# A nanobody against the chaperone modulatory protein CbpM

The nanobody covered a helix and a neighbouring loop of CbpM from Betaproteobacteria, a surface where acidic side chains flanked hydrophobic ones and backbone groups lay open to hydrogen bonding. All structures and outcomes here reflect a computer's prediction of the interface, not an experiment.

Target sequence: MSEHEIKTQFTLEELARLCAVEQEWVVHHVEEGLLIAAAGEPRFTVTTLVRARRIRQIERDYDAVPELAALVADLLEELDARRSHSR

Starting nanobody: QVQLVESGGGSVQAGGSLRLSCAASGSIKGFITLAWFRQAPGKGREGVAVIRLLTGEYDAVKGRFTISQDNAKNTLYLQMNSLKPEDTAMYYCAARGSGTSYLHRRGAPGSYYWGQGTQVTVSS

Predicted structure:
């Protein structure tokens, strides 16, 4: 890790590839407020990548509609934050 | 904050052309949508053309209309050709961000910023 460039920002193309989705999947989720596009270029962060992968996996594994998958992702993020605090 | 100021409206005979401009007086970085809307008297505001900034894709409801932006990305344009009396309306420039918090989800994207509008009148 320290000897390699750590990538923390991603283009739309890169984010879609890393999530194994079409670019339109990402755009739709941003337009619906389920993902956030950053102000700077490239438009996506590591935080968004992690969240997008969770949403996609939940959609795939449970046949969940995007809004439900995003709610589950919200709850998982909350649990992660509590576990980090409780260590 | 972003302020949007339209210009280029006016009166034109049917078959004519107009080019509307929209200048942004602040940063539009972080926005996901730039658009033109119009509203005829007694009707609701309707979308006319949009740029989806994440993809750079353009879409216009009428083939006679073309949306574009300059290289600086602080000015939005609407080229209107072969104008018809039915195109008479107040035209609005609009822009939208992606939102700021996942806890606001359930289709709660960022709100639109609106310009003051510019009147387009097409006579027979």
């Amino acid at each position: 890790m320290s000897e390699h460039e750590i990538k923390t920002q991603f283009t739309l193309e890169e984010l879609a590839r890393l999530c194994a989705v079409e670019q339109e999947w990402v755009v739709h989720h941003v337009e619906e407020g389920l993902l956030i596009a950053a102000a700077g270029e490239p438009r996506f962060t590591v935080t968004t990548l992690v969240r997008a992968r969770r949403i996609r996996q939940i959609e795939r594994d449970y046949d969940a509609v995007p809004e439900l998958a995003a709610l589950v992702a919200d709850l998982l993020e909350e649990l992660d934050a509590r576990r980090s605090h409780s260590r | 904050q972003v302020q949007l100021v339209e210009s280029g409206g006016g009166s034109v005979q049917a078959g004519g052309s107009l080019r509307l401009s929209c200048a942004a007086s602040g940063s539009i970085k972080g926005f996901i949508t730039l658009a033109w809307f119009r509203q005829a008297p007694g009707k609701g505001r309707e979308g006319v053309a949009v740029i989806r900034l994440l993809t750079g894709e353009y879409d216009a409801v009428k083939g006679r209309f073309t949306i574009s932006q300059d290289n600086a990305k602080n000015t939005l344009y609407l080229q209107m050709n072969s104008l018809k009396p039915e195109d008479t309306a107040m035209y609005y420039c609009a822009a939208r961000g992606s939102g700021t918090s996942y806890l606001h989800r359930r289709g709660a994207p960022g709100s639109y910023y609106w310009g003051q509008g510019t009147q387009v009148t097409v006579s027979s």

Numbering is sequential along each chain, not by an antibody scheme. Initially, the binder's Arg52 formed salt bridges with target Glu24 and Glu31, while its Leu54 rested on target Val27, Val30, Arg43 and Phe44. Its Arg105 paired with target Asp74. Every mutation was in the binder, and each variant was built from and compared with the incumbent, the best design so far.

## Phe31 to Leu, Tyr102 to Arg, Gly107 to Pro

In CDR1, Phe31 made a backbone hydrogen bond to target Arg43. In CDR3, Tyr102 lay against target Leu34, Leu35, Ile36 and Arg51 and hydrogen-bonded to the Ile36 backbone, while Gly107 had no steady partner.

The predicted effect was positive, and this variant became the incumbent. Leu31 kept the backbone bond, Arg102 only grazed target Asp74, Pro107 met target Leu34, and the binder's Thr55 gained contact with target Val27. The new packing may have offset the tyrosine's loss, but no mutation can be credited alone.

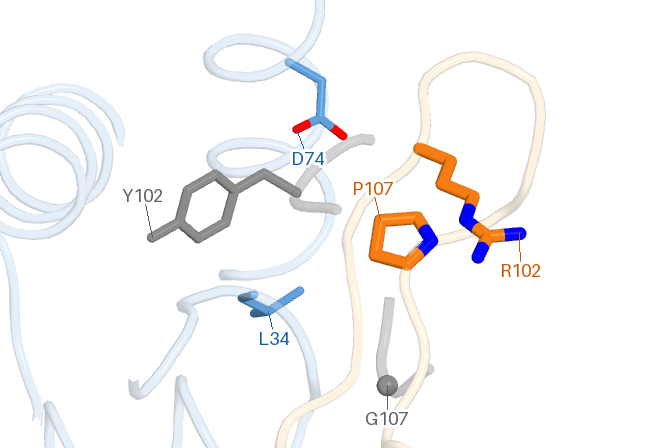
Tyr102 to Arg and Gly107 to Pro near target Leu34 and Asp74, with old side chains gray, new ones orange and target residues blue. Here and below, any dashes link polar atoms that lie close in one sampled model; the text follows the consensus of the predictions, so the two can differ.

## Thr55 to Leu, Pro107 to Arg

Thr55, in CDR2, touched target Val27, and Pro107 touched target Leu34. Predicted affinity increased, and both mutations were carried forward.

Leu55 spanned target Gln23 and Val27. Arg107 kept the Leu34 contact and formed a salt bridge with target Asp74, despite the like charge of target Arg51 nearby. The binder's Leu54 also reached target Ala37, while its Glu57 came close to the similarly charged target Glu24. Wider packing and the ion pair plausibly outweighed both repulsions.

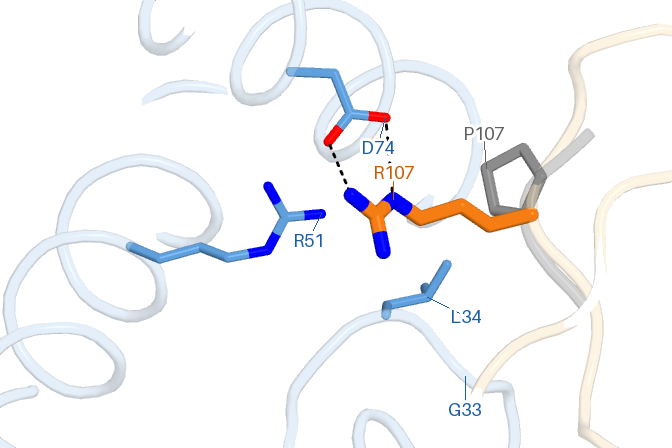
Pro107 to Arg beside target Leu34, Arg51 and Asp74.

## Lys29 to Ser, Leu55 to Thr, Thr100 to Gly

Lys29 rested on target Ala39, Leu55 on target Gln23 and Val27, and Thr100 on target Gly33. The variant was a far poorer predicted binder, and the incumbent stood.

Ser29 and Gly100 only brushed the target, Thr55 retained just Val27, and the binder's Leu54 lost target Ala37 and Phe44. The shorter residues probably left the interface underfilled.

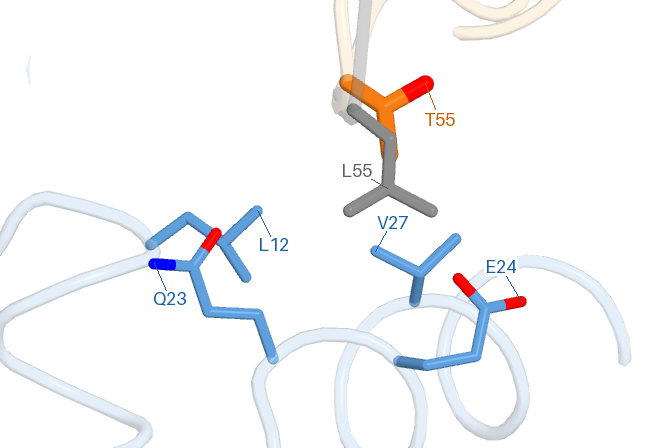
Leu55 to Thr near target Gln23 and Val27.

## Arg52 to Tyr, Leu54 to Ile, Arg96 to Asn

Arg52 bridged target Glu24 and Glu31, Leu54 covered the patch around target Val30, and Arg96 hydrogen-bonded to the target's Glu31 backbone. Predicted affinity fell sharply, and no reliable pose emerged. Removing two positive charges facing an acidic helix was a likely cause, though isoleucine's branching may have contributed.

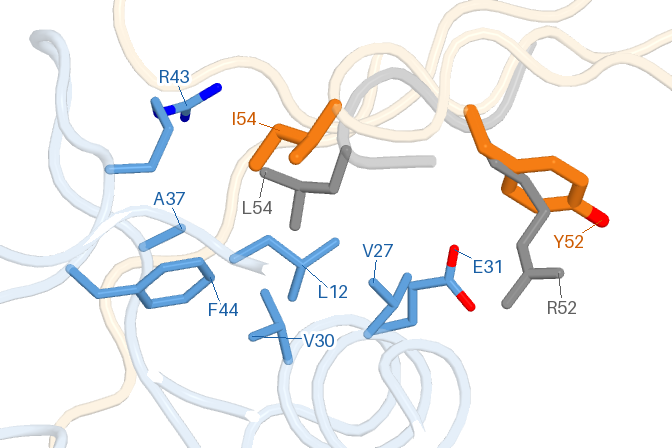
Leu54 to Ile and Arg52 to Tyr near target Val27, Val30 and Glu31.

## Leu55 to His, Pro109 to Lys

Leu55 lay across target Gln23 and Val27, and Pro109 against target Glu32. The pair was predicted to weaken binding greatly.

His55 kept Val27 and hydrogen-bonded to target Glu24, and Lys109 formed a salt bridge with Glu32. However, the binder's Leu54 and Ser98 both lost their packing on target Ala37. New polar bonds apparently could not repay a looser fit.

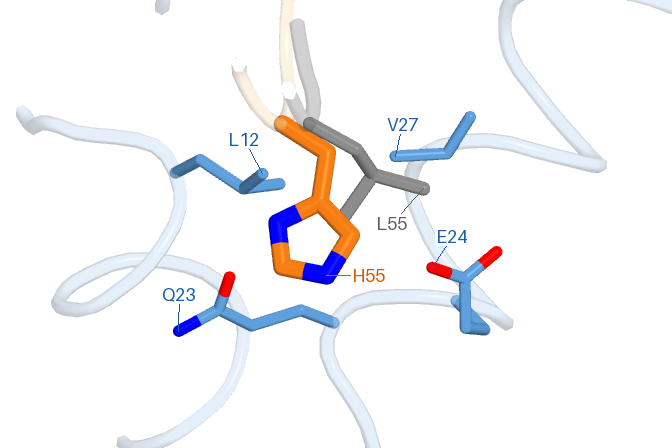
Leu55 to His near target Gln23, Glu24 and Val27.

## Lys29 to Arg, Ser98 to Thr

Lys29 touched target Ala39, while Ser98 nestled against target Ile36 and Ala37, hydrogen-bonding to the latter's backbone. Conservative as they looked, the mutations had a strongly negative predicted effect.

Arg29 merely grazed target Gly40, Thr98 lost the hydrogen bond, and the binder's Leu54 left Ala37 and Phe44. Threonine's extra methyl may have crowded a snug site.

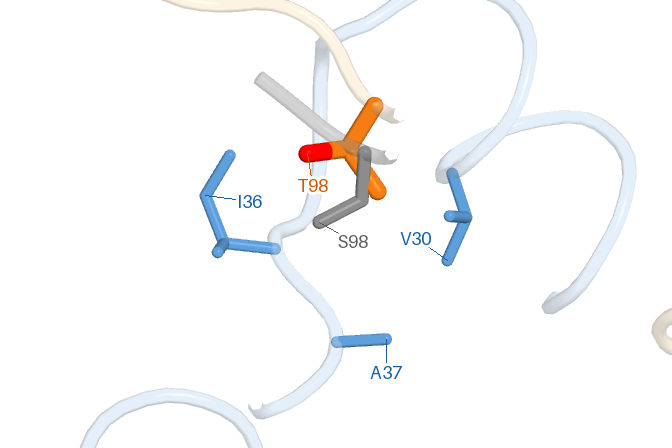
Ser98 to Thr near target Val30, Ile36 and Ala37.

## Leu54 to Phe, Ser98 to Phe, Ala108 to Leu

Leu54 and Ser98 shared target Ala37, while Ala108 skimmed target Glu32 and Gly33. Predicted binding was much weaker, and the complex could not be placed with confidence. Two aromatic rings may have been too bulky for neighbouring sites.

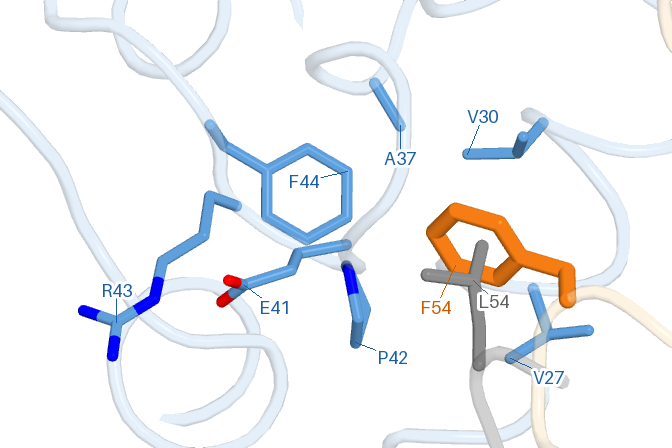
Leu54 to Phe near target Val27, Val30 and Phe44.

## Arg96 to Tyr, Pro109 to Asn

Arg96 bonded to the backbone of target Glu31, and Pro109 leaned on target Glu32. This was a much poorer predicted binder, without a dependable pose. Losing arginine's hydrogen bond or proline's rigidity could have unsettled CDR3.

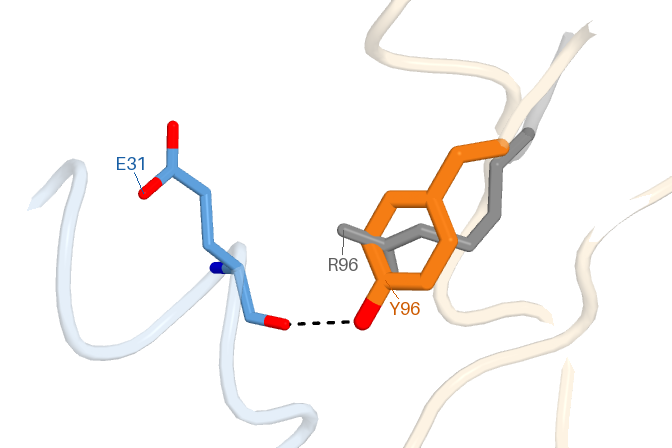
Arg96 to Tyr near target Glu31.

## Lys29 to Ser, Leu31 to Phe, Pro109 to Gly

Lys29 contacted target Ala39, Leu31 bonded through its backbone to target Arg43, and Pro109 contacted target Glu32. Predicted affinity decreased, though less steeply than in the preceding variant.

Phe31 preserved the backbone bond, but Ser29 and Gly109 made only glancing contacts, and the binder's Arg107 lost its salt bridge to target Asp74. Glycine may have loosened the loop that positioned this arginine.

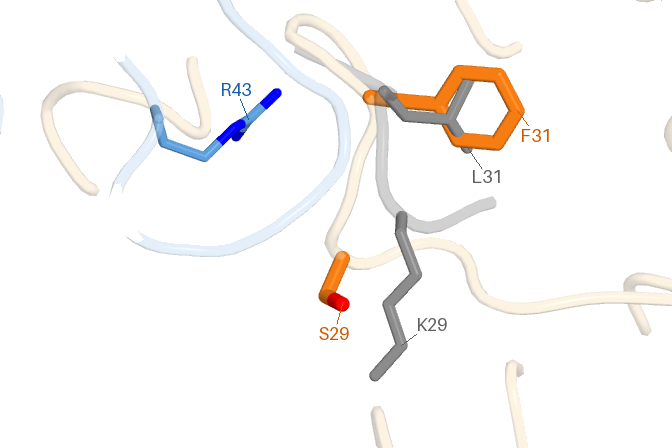
Lys29 to Ser and Leu31 to Phe near target Arg43.

## Leu31 to His, Ser98 to Thr

Leu31 was hydrogen-bonded to target Arg43, and Ser98 to target Ala37. The predicted effect was heavily negative, leaving the pose uncertain. Thr98 had now appeared in two much poorer predicted binders, which cast suspicion on it without isolating it.

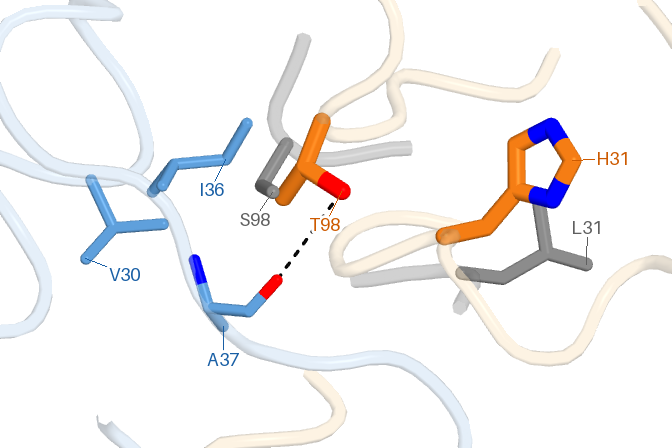
Ser98 to Thr and Leu31 to His, with target Val30, Ile36 and Ala37.

## Lys29 to Ser, Leu55 to Thr, Pro109 to Glu

The original residues touched target Ala39, Val27 and Glu32, respectively. Predicted affinity dropped steeply, and no trustworthy pose was found. Besides the reduced packing, Glu109 would probably have faced repulsion from Glu32.

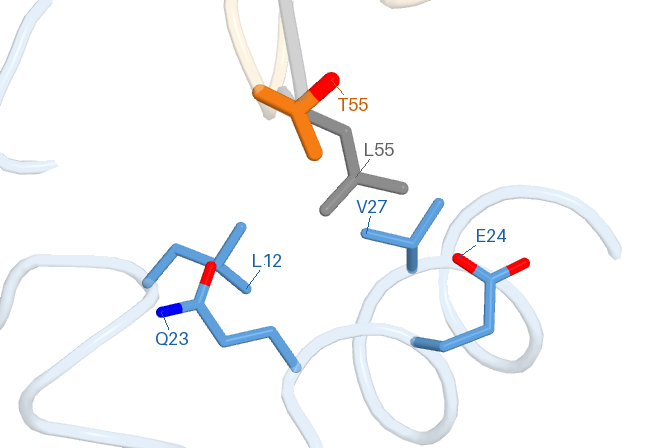
Leu55 to Thr near target Gln23 and Val27.

## Leu54 to Trp, Thr100 to Ser

Leu54 sat among target Val27, Val30, Ala37, Arg43 and Phe44, and Thr100 on target Gly33. These mutations were predicted to weaken binding substantially.

The pose shifted. Trp54 lost Phe44 but gained a backbone hydrogen bond to Arg43, and Ser100 scarcely met Gly33. The binder's Gly30 and Leu31 lost their bonds to Arg43, and its Lys29 left target Ala39, suggesting that the large indole displaced CDR1.

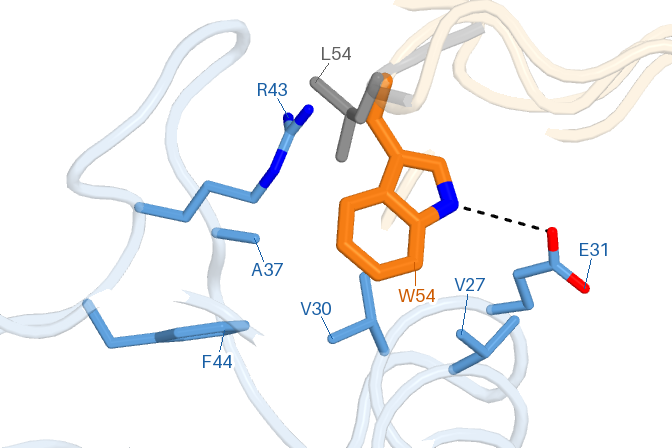
Leu54 to Trp near target Val30, Arg43 and Phe44.

## Lys29 to Ser, Leu55 to Thr

Lys29 packed against target Ala39, and Leu55 against target Gln23 and Val27. The variant was a far poorer predicted binder, with no settled pose. Ser29 had cost less in a variant that retained Leu55, hinting that the leucine mattered. The contacts do not explain why this pair yielded a pose when accompanied by Gly100.

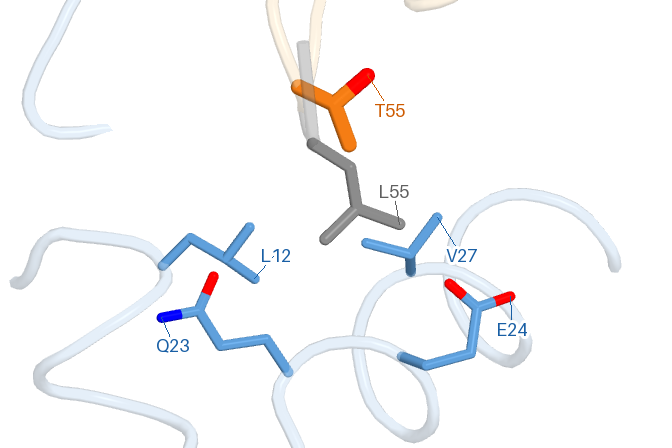
Leu55 to Thr near target Gln23 and Val27.

## Ile32 to Met, Leu55 to Arg, Pro109 to Ser

Ile32 lay on target Val30 and Glu31, Leu55 on target Gln23 and Val27, and Pro109 on target Glu32. The predicted effect was strongly negative, and the pose was unresolved. Flexible or polar replacements perhaps fitted less well than the compact nonpolar originals.

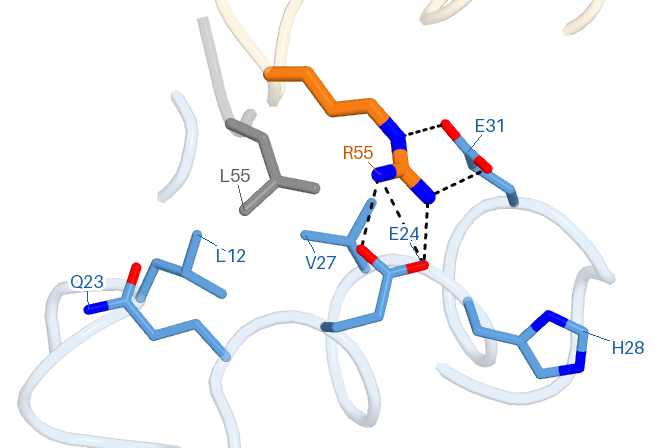
Leu55 to Arg near target Glu24, Val27 and Glu31.

## Ile32 to Leu, Leu54 to Thr

Ile32 and Leu54 both pressed on target Val30. Predicted affinity declined greatly, with no credible pose. Threonine was probably too short and polar to replace Leu54, although the isomer swap at binder position 32 may also have mattered.

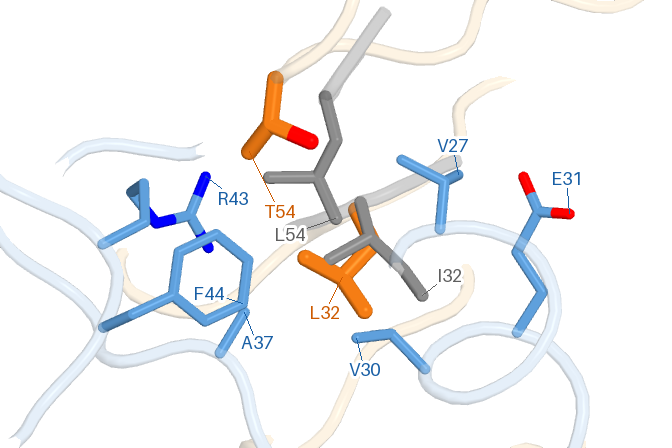
Leu54 to Thr and Ile32 to Leu near target Val27, Val30 and Phe44.

## Leu31 to Asp, Ile32 to Met, Leu55 to Tyr

Leu31 bonded to target Arg43, while Ile32 and Leu55 covered target Val30 and Val27, respectively. The combination was predicted to weaken binding severely, and its placement was unreliable. Disturbed packing over both valines was one possible reason.

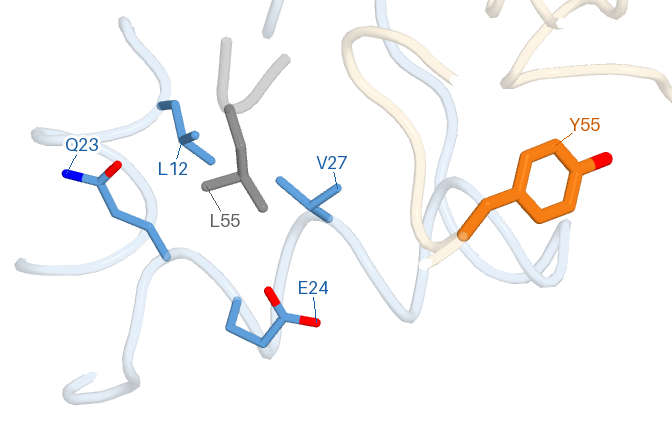
Leu55 to Tyr near target Gln23 and Val27.

## Gly30 to Met, Ile32 to Met, Leu54 to Glu

Gly30 made a backbone hydrogen bond to target Arg43, and Ile32 and Leu54 flanked target Val30. A much poorer predicted binder resulted, lacking a clear pose. Glutamate would have put a charge on a largely hydrophobic patch, which is usually costly.

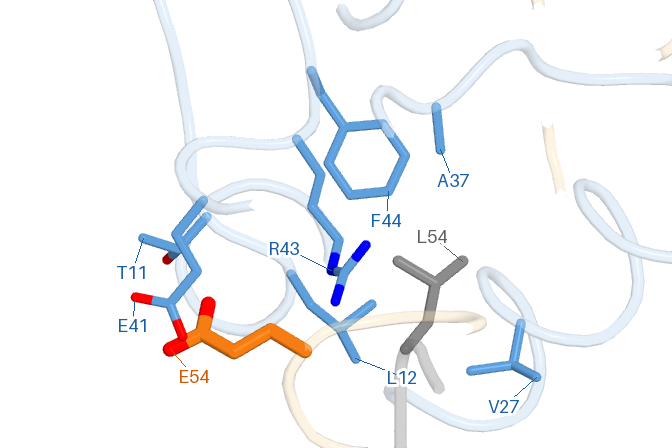
Leu54 to Glu near target Val27, Arg43 and Phe44.

## Ile32 to Tyr, Pro109 to Ile

Ile32 contacted target Val30 and Glu31, and Pro109 contacted target Glu32. Predicted affinity was far lower, and the pose remained in doubt. Both replacements could offer nonpolar packing, so shape or loop geometry may have been the problem.

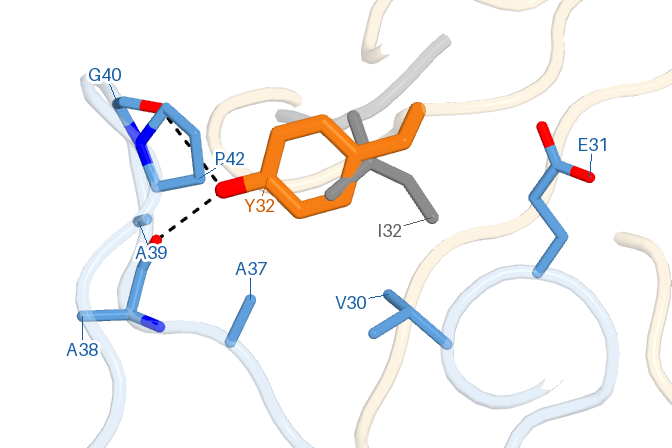
Ile32 to Tyr near target Val30, Glu31 and Ala37.

## Leu55 to Pro, Arg96 to Lys, Ser98 to Met

Leu55 rested on target Gln23 and Val27, while Arg96 and Ser98 bonded to the target backbone at Glu31 and Ala37. The predicted effect was markedly negative, with no convincing pose. Methionine lacks serine's hydroxyl, lysine cannot match arginine's bonding geometry, and proline may have distorted CDR2.

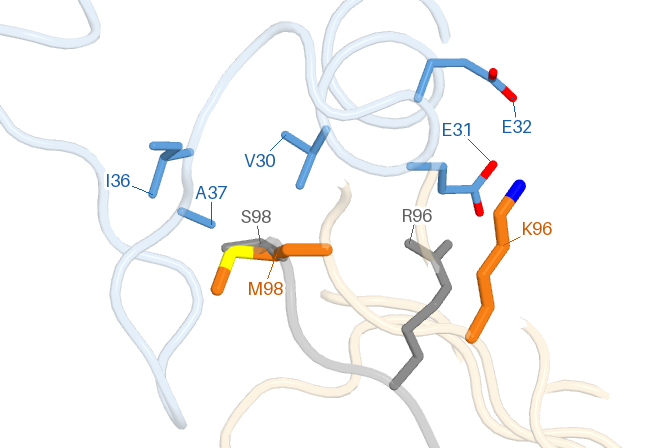
Ser98 to Met and Arg96 to Lys near target Glu31, Ile36 and Ala37.

## What CbpM wants from a binder

The best design was the second variant, a far better predicted binder than the start, with a confidently modelled interface. It carried Phe31 to Leu, Thr55 to Leu, Tyr102 to Arg and Gly107 to Arg.

Final nanobody: QVQLVESGGGSVQAGGSLRLSCAASGSIKGLITLAWFRQAPGKGREGVAVIRLLLGEYDAVKGRFTISQDNAKNTLYLQMNSLKPEDTAMYYCAARGSGTSRLHRRRAPGSYYWGQGTQVTVSS

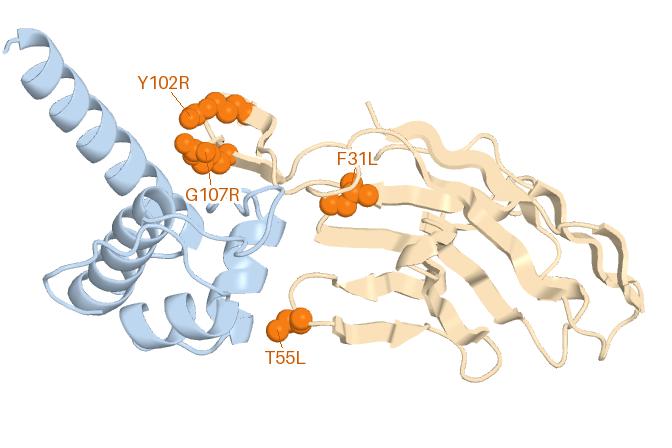
The final complex, with the target pale blue, the binder pale orange and side chains that differ from the start as orange spheres.

Because mutations always came in groups, the preferences of individual positions remain inferences. The predictions favor medium-sized aliphatic residues over the target's Val27, Val30 and Phe44, supplied by the binder's Ile32, Leu54 and Leu55. Around them, they favor arginines at binder position 52 for target Glu24 and Glu31, at 96 for the Glu31 backbone, and at 107 for target Asp74.

They also favor a small hydroxyl residue, Ser98, against target Ala37, and an undisturbed binder backbone at Gly30 and Leu31 for target Arg43. The binder's Lys29, Thr100 and Pro109 completed the packing on target Ala39, Gly33 and Glu32. The predictions disfavor bulky or polar replacements for the central leucines, shortened side chains at the rim, and new polar bonds gained at the expense of close packing.